# Refining a minibinder against a phage tail terminator protein

A phenylalanine sat on a strand of the target, a phage tail terminator family protein from Eubacteriales, offering an aromatic ring among several positively charged arginines. A 67-residue minibinder was modelled against this site.

Target sequence: MNITQKIADAIRTVYPAESCGLYTEEPETGFAKPCFVIAPIKGGAQPYPGERLLLEEQFAVRYYPSEMGPYAECGQAAQTLFGLLGALPGVRATAMSWEVTEGTLHLTAVFSHFVRTAREVEPMDTLNQTQGVKA

Starting binder: GPEDFSSDDPDLVAMVRAVRERERENREAARDLALAVVDEMAEETGLSLEEVARHFLEAYERVKREE

Computed backbone of the complex, before any changes:
């Protein structure tokens, strides 16, 4: 499960595909508005005790409004994204901020979660598998 | 196992110490890290967030007193 998909799934709980586009790459035909665009910006990993890494990933989420009330749409989208992205499962959102420029919403956020070094385990007594089945 | 997890768990204590060290640098960042640690420990142990958070806070306060 990846953060791009988590953001996309969260947006879809409020913005149905029938009335709002959602993109991770620019299509050849251009964006069909209104829409969201999700892009990773920057990532890093830091070691922690117990063979853990803290992964921190920065994402940009843009919202292109329809032509009917673009500033109101951006304001509503910003509030909605704050709620949705602050509640993504399995990650913590920090450093969320947004601005509106030229009638378009631009939001950035940093998401963090731990991962462990994957290794295979062959349990005789049904011990749980390590993270990442059959790495 | 999960039933053995408590505020004395060495792995939890090690993570608590990492949070305390981060706190000396940046208190807001340390709070965010603590929440991420609680989430990770809950996932690893299968315990509820509430139970893990309770163990985390007990270990945190004990480590803080020992400093």

The binder's first helix lay against target Tyr48, Pro49 and Arg52. Its second helix crossed the phenylalanine, Phe114, and reached target Arg92, Thr94 and Arg116. All structures and binding changes here were predicted by computation, and none was confirmed by measurement. Each mutant was made from the best design so far, initially the starting binder.

## Mutant 1

Following the edits of alanine 14 to glutamate, leucine 35 to tyrosine, alanine 36 to glycine and glutamate 40 to glutamine, the complex showed severely impaired predicted binding. Binder Ala14 had rested on target Pro49, Leu35 on Arg92, and both Ala36 and Glu40 on Phe114. The mutant could not be placed reliably. Glycine may have loosened the helix and uncovered Phe114, but no edit could be blamed individually.

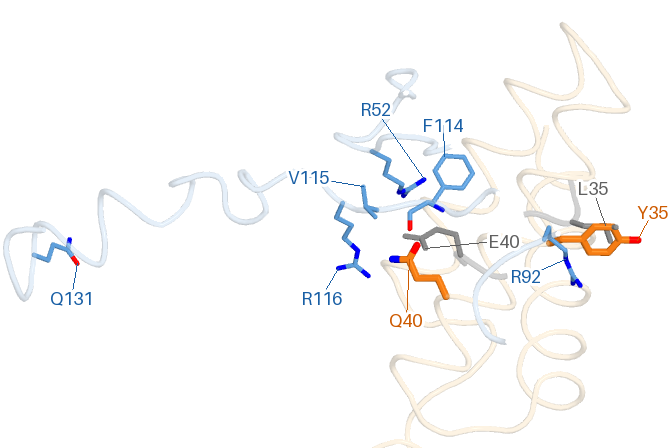
Leucine 35 to tyrosine and glutamate 40 to glutamine near target Arg52, Arg92 and Phe114, with old side chains gray, new ones orange and target residues blue. Throughout, dashed lines are the polar contacts of just the one model drawn; the text counts only contacts that most of the models share.

## Mutant 2

Where aspartate 11 was changed to glutamine, aspartate 39 to asparagine, methionine 41 to leucine and glutamate 44 to aspartate, predicted affinity fell steeply. Salt bridges had joined binder Asp11 to target Arg52, Asp39 to Arg92, and Glu44 to Arg52 and Arg116, while Met41 only grazed Arg52. No dependable arrangement of the complex emerged, so the damaging edit or combination remained unidentified.

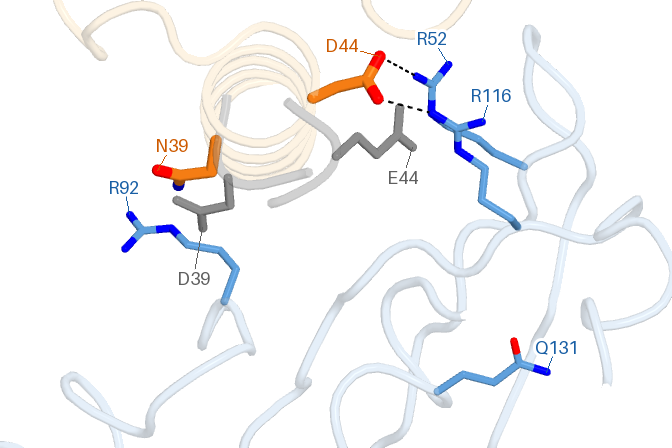
Glutamate 44 to aspartate and aspartate 39 to asparagine, with target Arg52, Arg92 and Arg116.

## Mutant 3

The alanine 36 to isoleucine mutant showed improved predicted binding. Alanine's methyl group had reached only target Phe114, whereas isoleucine also lay against Arg92 and Ser112. One helical turn away, binder Glu40 gained a salt bridge with target Arg52. The larger, branched hydrocarbon probably filled space that alanine had left open over the strands. This mutant became the best design so far.

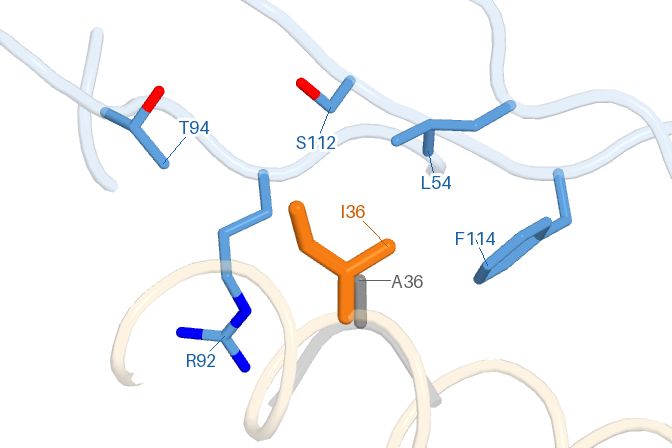
Alanine 36 to isoleucine among target Leu54, Arg92, Ser112 and Phe114.

## Mutant 4

Following the edits of leucine 35 to valine, isoleucine 36 to valine, valine 37 to alanine and glutamate 43 to proline, modelled binding was greatly impaired. The binder's position became uncertain. The first three edits shortened side chains that had covered target Arg92, Ser112 and Phe114. Binder Glu43 had made no lasting contact, but proline lacks the backbone hydrogen needed for helical hydrogen bonding. Lost packing, a distorted helix or both could have been responsible.

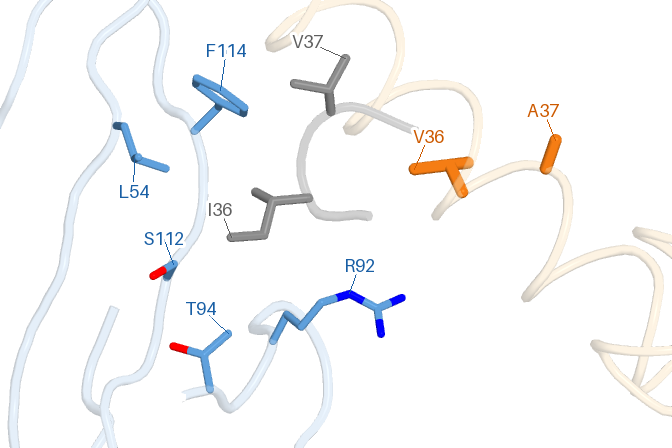
Isoleucine 36 to valine and valine 37 to alanine, overlaid on the earlier pose beside target Arg92, Ser112 and Phe114.

## Mutant 5

Where glutamate 40 was changed to arginine, computed affinity dropped sharply. Binder Glu40 had done two jobs, lying against target Phe114 and pairing its carboxylate with Arg52. The mutant had no trustworthy placement. Reversing the charge probably turned attraction to Arg52 into repulsion, and the longer side chain may also have been hard to accommodate.

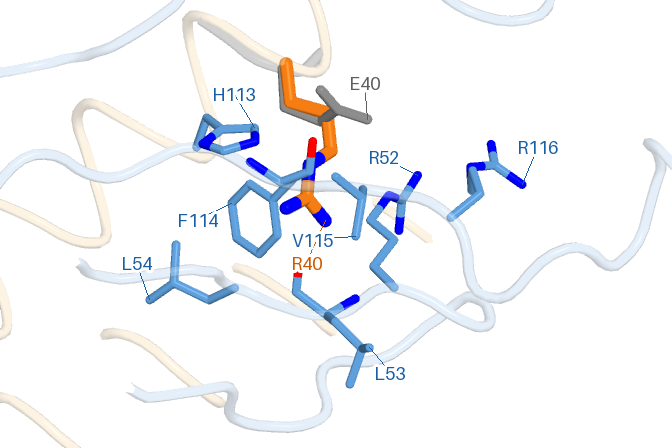
Glutamate 40 to arginine, superimposed on the earlier pose near target Arg52, Phe114 and Arg116.

## Mutant 6

The mutant combining alanine 18 to serine, isoleucine 36 to phenylalanine, glutamate 43 to aspartate and glutamate 44 to isoleucine showed much reduced predicted binding. Binder Ala18 had touched target Tyr48, Ile36 had fitted beside Phe114, and Glu44 had paired with Arg52 and Arg116. The new complex was too uncertain to read. A rigid ring at 36 or a polar hydroxyl at 18 may have fitted poorly, though neither was tested alone.

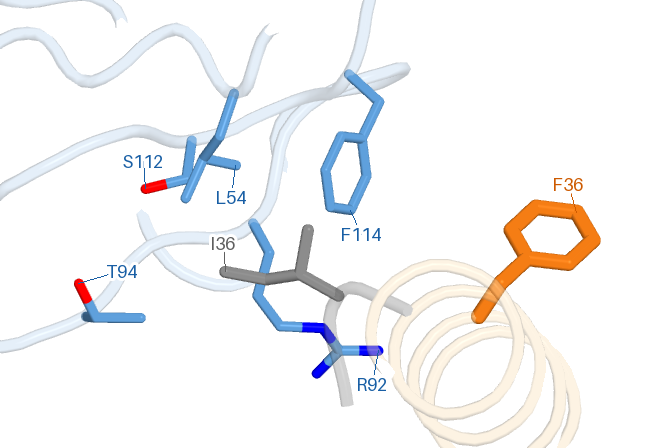
Isoleucine 36 to phenylalanine, laid onto the earlier pose among target Arg92, Ser112 and Phe114.

## Mutant 7

Following the edits of aspartate 32 to threonine, leucine 35 to glutamate, aspartate 39 to glutamate and glutamate 40 to phenylalanine, predicted binding was far weaker. The contacts nevertheless looked plausible: binder Thr32 still met target Thr94, and Glu35 and Glu39 both paired with Arg92. Binder Phe40 lay against Arg52 and Phe114 but could not keep the salt bridge, and Ile36 lost target Ser112. These losses may have outweighed the new charge pairing at 35.

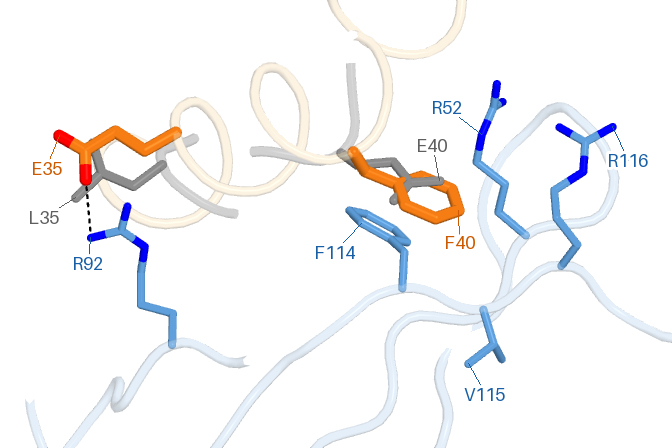
Glutamate 40 to phenylalanine and leucine 35 to glutamate, with target Arg52, Arg92 and Phe114.

## Mutant 8

Where methionine 15 was changed to isoleucine, expected affinity plunged. Binder Met15 had spanned target Tyr48, Pro49 and Phe114. Isoleucine kept only Pro49, and the binder shifted on the target. Both residues are hydrophobic, but methionine is long and flexible while isoleucine branches next to the backbone, so reach and shape seemed to matter here.

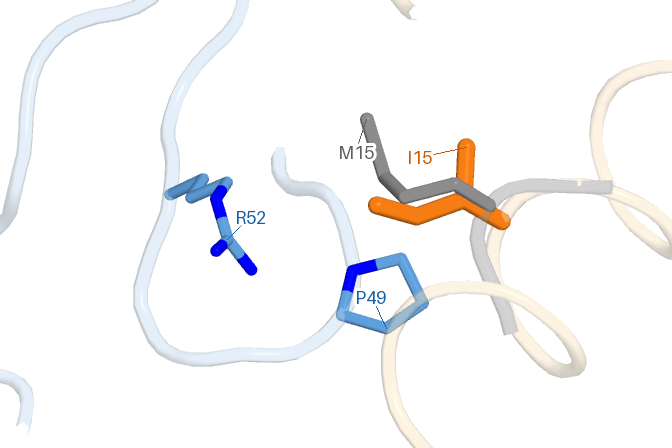
Methionine 15 to isoleucine near target Pro49 and Arg52, with the old binder laid onto the new pose.

## Mutant 9

The serine 6 to aspartate mutant showed essentially unchanged predicted binding. This binder loop position made no persistent contact with either side chain. An added negative charge apparently offered little at a distance from the target's arginines, and the edit was not kept.

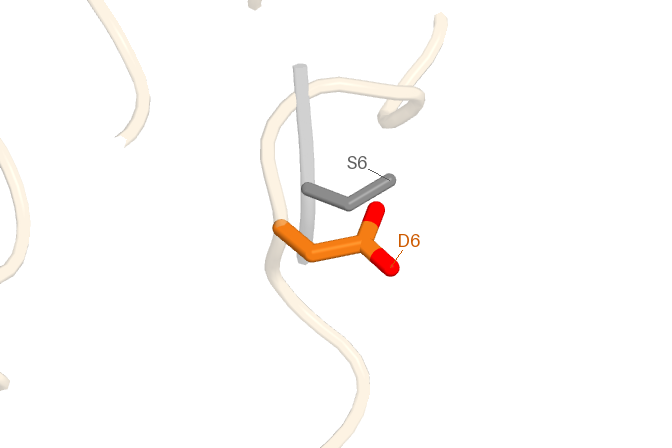
Serine 6 to aspartate, with no target residue near enough to draw.

## Mutant 10

Following the edits of aspartate 32 to proline, leucine 33 to proline, leucine 35 to isoleucine and methionine 41 to isoleucine, computed binding was badly impaired. Binder Asp32, Leu33 and Leu35 had rested on target Thr94, Tyr48 and Arg92, respectively. The mutant found no convincing position. Consecutive prolines likely disrupted the second helix, although the isoleucines could also have contributed.

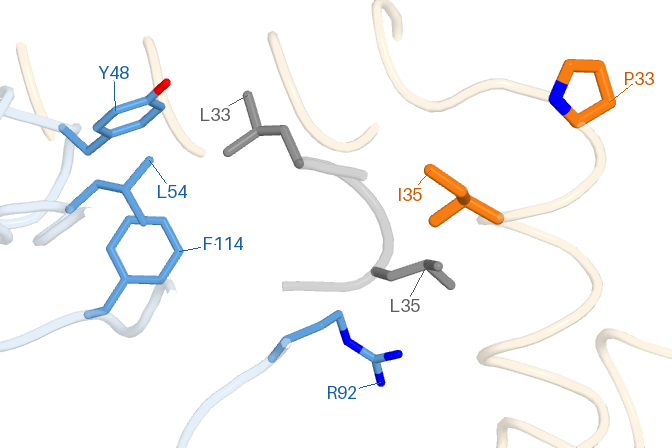
Leucine 35 to isoleucine and leucine 33 to proline, overlaid on the earlier pose near target Tyr48, Arg92 and Phe114.

## Mutant 11

Where isoleucine 36 was changed to glutamate, predicted affinity fell heavily, and the binding geometry became unclear. An acid near target Arg92 might have seemed attractive, but isoleucine had also covered Ser112 and Phe114. Burying a carboxylate there probably cost more in lost hydration than the arginine could repay.

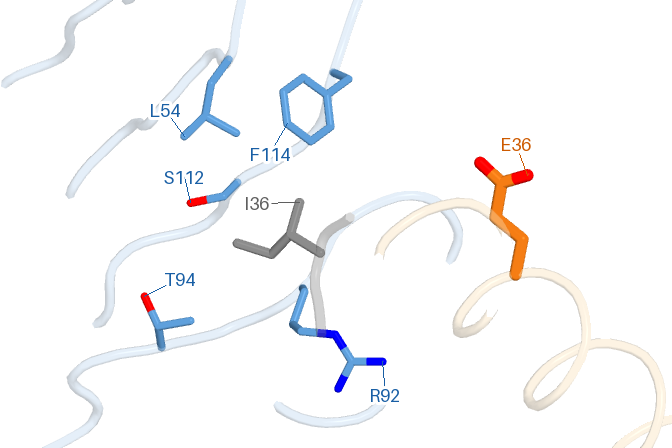
Isoleucine 36 to glutamate, superimposed on the earlier pose among target Leu54, Arg92, Ser112 and Phe114.

## Mutant 12

The mutant combining alanine 18 to isoleucine, arginine 22 to lysine, glutamate 28 to lysine and methionine 41 to phenylalanine showed improved predicted binding. Binder Ile18 reached target Pro49 as well as Tyr48. At positions that had lacked stable contacts, Lys22 brushed Tyr48 and Lys28 hydrogen-bonded to the backbone of target Thr94. Binder Phe41 settled against Arg52, which methionine had only grazed, and Glu40 added packing on that arginine.

Fuller coverage around the existing interface plausibly helped, but the credit could not be divided. All four edits were carried forward with Ile36 in the best design so far.

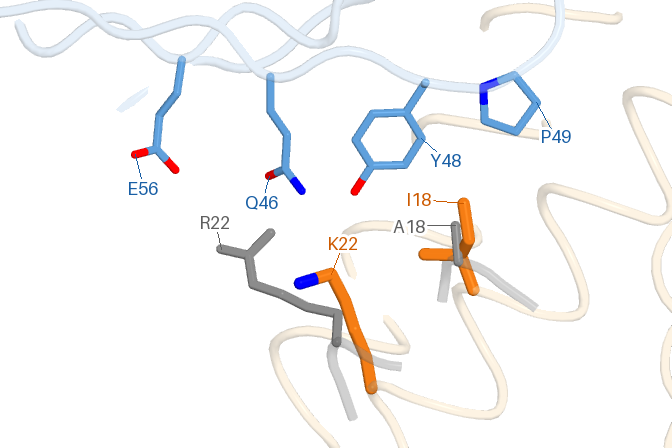
Alanine 18 to isoleucine and arginine 22 to lysine beside target Tyr48 and Pro49.

## Mutant 13

Following the edit of aspartate 32 to asparagine, the complex showed impaired modelled binding. Asparagine still touched target Thr94, but binder Lys28 lost its hydrogen bond to that residue's backbone. Aspartate's charge may have held the lysine in position from one helical turn away, a role that a neutral amide would fill less well.

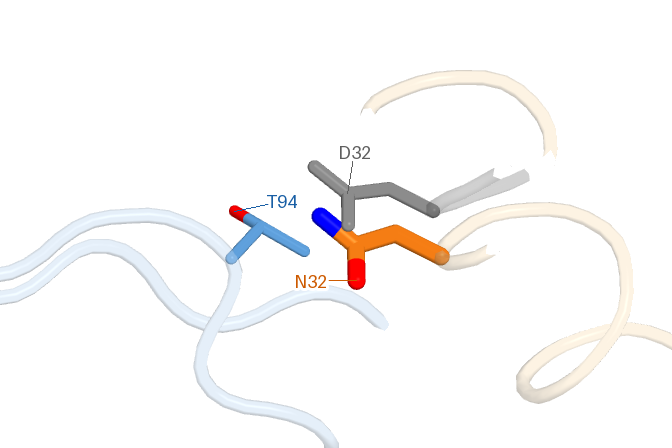
Aspartate 32 to asparagine beside target Thr94.

## Mutant 14

Where alanine 14 was changed to leucine, methionine 15 to leucine, isoleucine 18 to phenylalanine and phenylalanine 41 to isoleucine, predicted affinity dropped steeply. Binder positions 14 and 18 kept their partners. However, Leu15 merely skimmed target Tyr48, Pro49 and Arg52, whereas methionine had pressed against Tyr48 and Phe114. Binder Ile41 scarcely reached Arg52, and Glu40 lost its packing there. The result fitted a need for methionine's reach without isolating it.

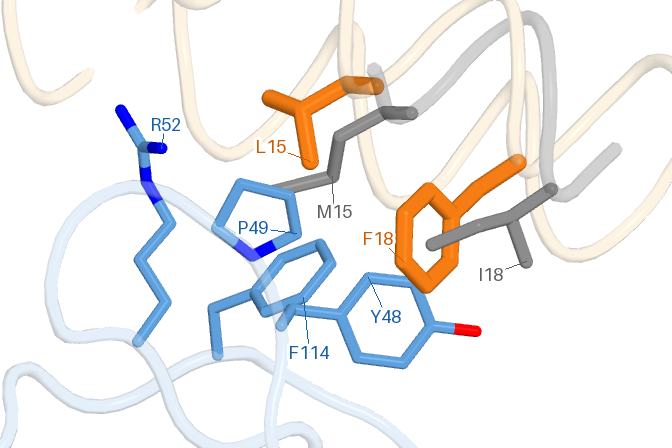
Methionine 15 to leucine and isoleucine 18 to phenylalanine, with target Tyr48, Pro49, Arg52 and Phe114.

## Mutant 15

The phenylalanine 41 to tryptophan mutant showed about the same computed binding. The larger ring still lay against target Arg52. Binder Asp11 exchanged its salt bridge with Arg52 for contact with target Gly50, and Ile36 reached target Leu54. Either aromatic seemed to suit the arginine, with gains and losses perhaps cancelling. Phe41 was retained.

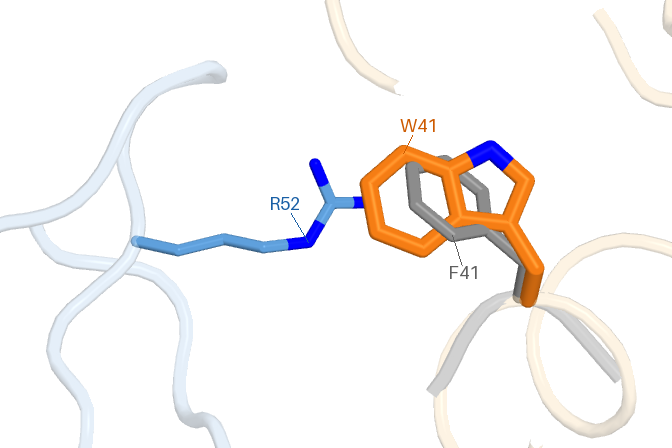
Phenylalanine 41 to tryptophan beside target Arg52.

## Mutant 16

Following the edit of leucine 33 to glutamine, predicted binding was greatly impaired. Both side chains lay against target Tyr48, so the contacts did not explain the loss. One possibility was that a polar amide paid a penalty for being shielded from water beside the ring.

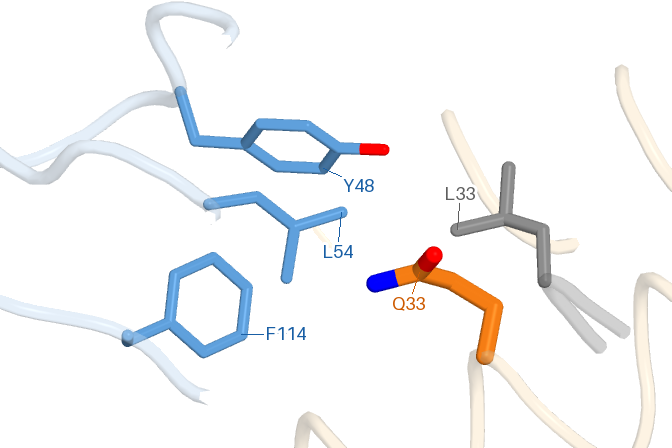
Leucine 33 to glutamine near target Tyr48, Leu54 and Phe114.

## Mutant 17

Where glutamate 44 was changed to arginine, expected affinity was roughly preserved. Salt bridges with target Arg52 and Arg116 disappeared, and the new positive charge sat near Arg52. Binder Ala14 also lost target Pro49, and Phe41 lost Arg52. In exchange, binder Met15 met Arg52, and Ile36 reached target Leu54 and His113. This repacking may have compensated, or the bridges may have contributed little. Glu44 stayed.

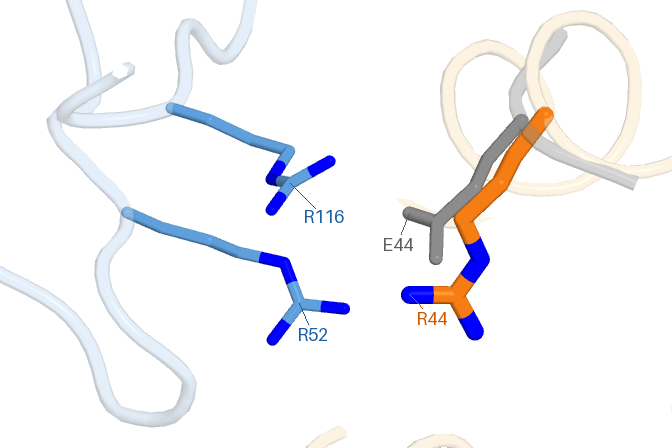
Glutamate 44 to arginine near target Arg52 and Arg116.

## Mutant 18

The aspartate 39 to alanine mutant showed virtually unchanged predicted binding. Alanine gave up the salt bridge with target Arg92, but binder Asp32 now lay against that arginine and paired with it. A nearby acid apparently substituted for the missing one. The edit was not carried forward.

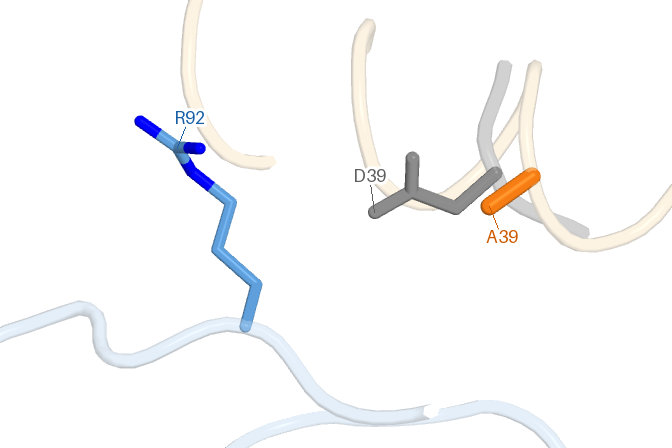
Aspartate 39 to alanine beside target Arg92.

## The resulting design

The best design overall was mutant 12, with a confidently modelled interface and far better predicted binding than the start. It carried alanine 18 to isoleucine, arginine 22 to lysine, glutamate 28 to lysine, alanine 36 to isoleucine and methionine 41 to phenylalanine.

Final binder: GPEDFSSDDPDLVAMVRIVREKERENRKAARDLALIVVDEFAEETGLSLEEVARHFLEAYERVKREE

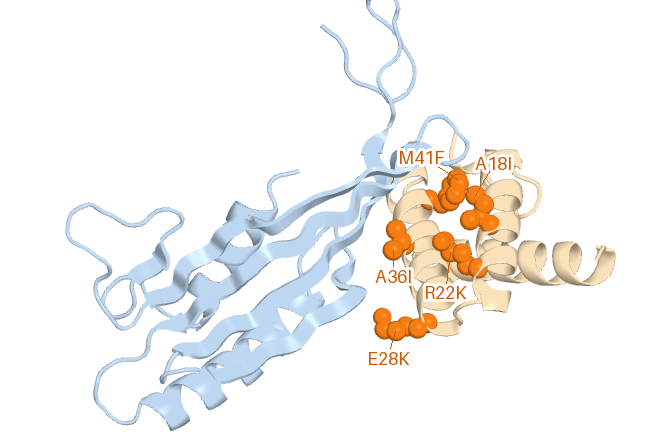
The whole final complex, with the target pale blue, the binder pale orange and side chains that differ from the start as orange spheres.

## What this target wanted from a binder

The predictions favored well-fitted hydrophobic cover over target Tyr48 and Phe114. Single edits supported a long, flexible methionine at binder position 15, a nonpolar leucine at 33 and a branched isoleucine at 36. Isoleucine at 18, lysines at 22 and 28, and phenylalanine at 41 were favored only as a group, with tryptophan serving about equally at 41.

Among the binder's acids, the predictions favored Glu40 facing target Arg52, and Asp32 beside its own Lys28 and target Thr94. The salt bridges from positions 39 and 44 could each be given up with little predicted change.

The edits to avoid, by these predictions, were isoleucine at 15, an amide at 32 or 33, an acid at 36 and arginine at 40. Proline or glycine in the second helix also looked risky, although each appeared only alongside other edits.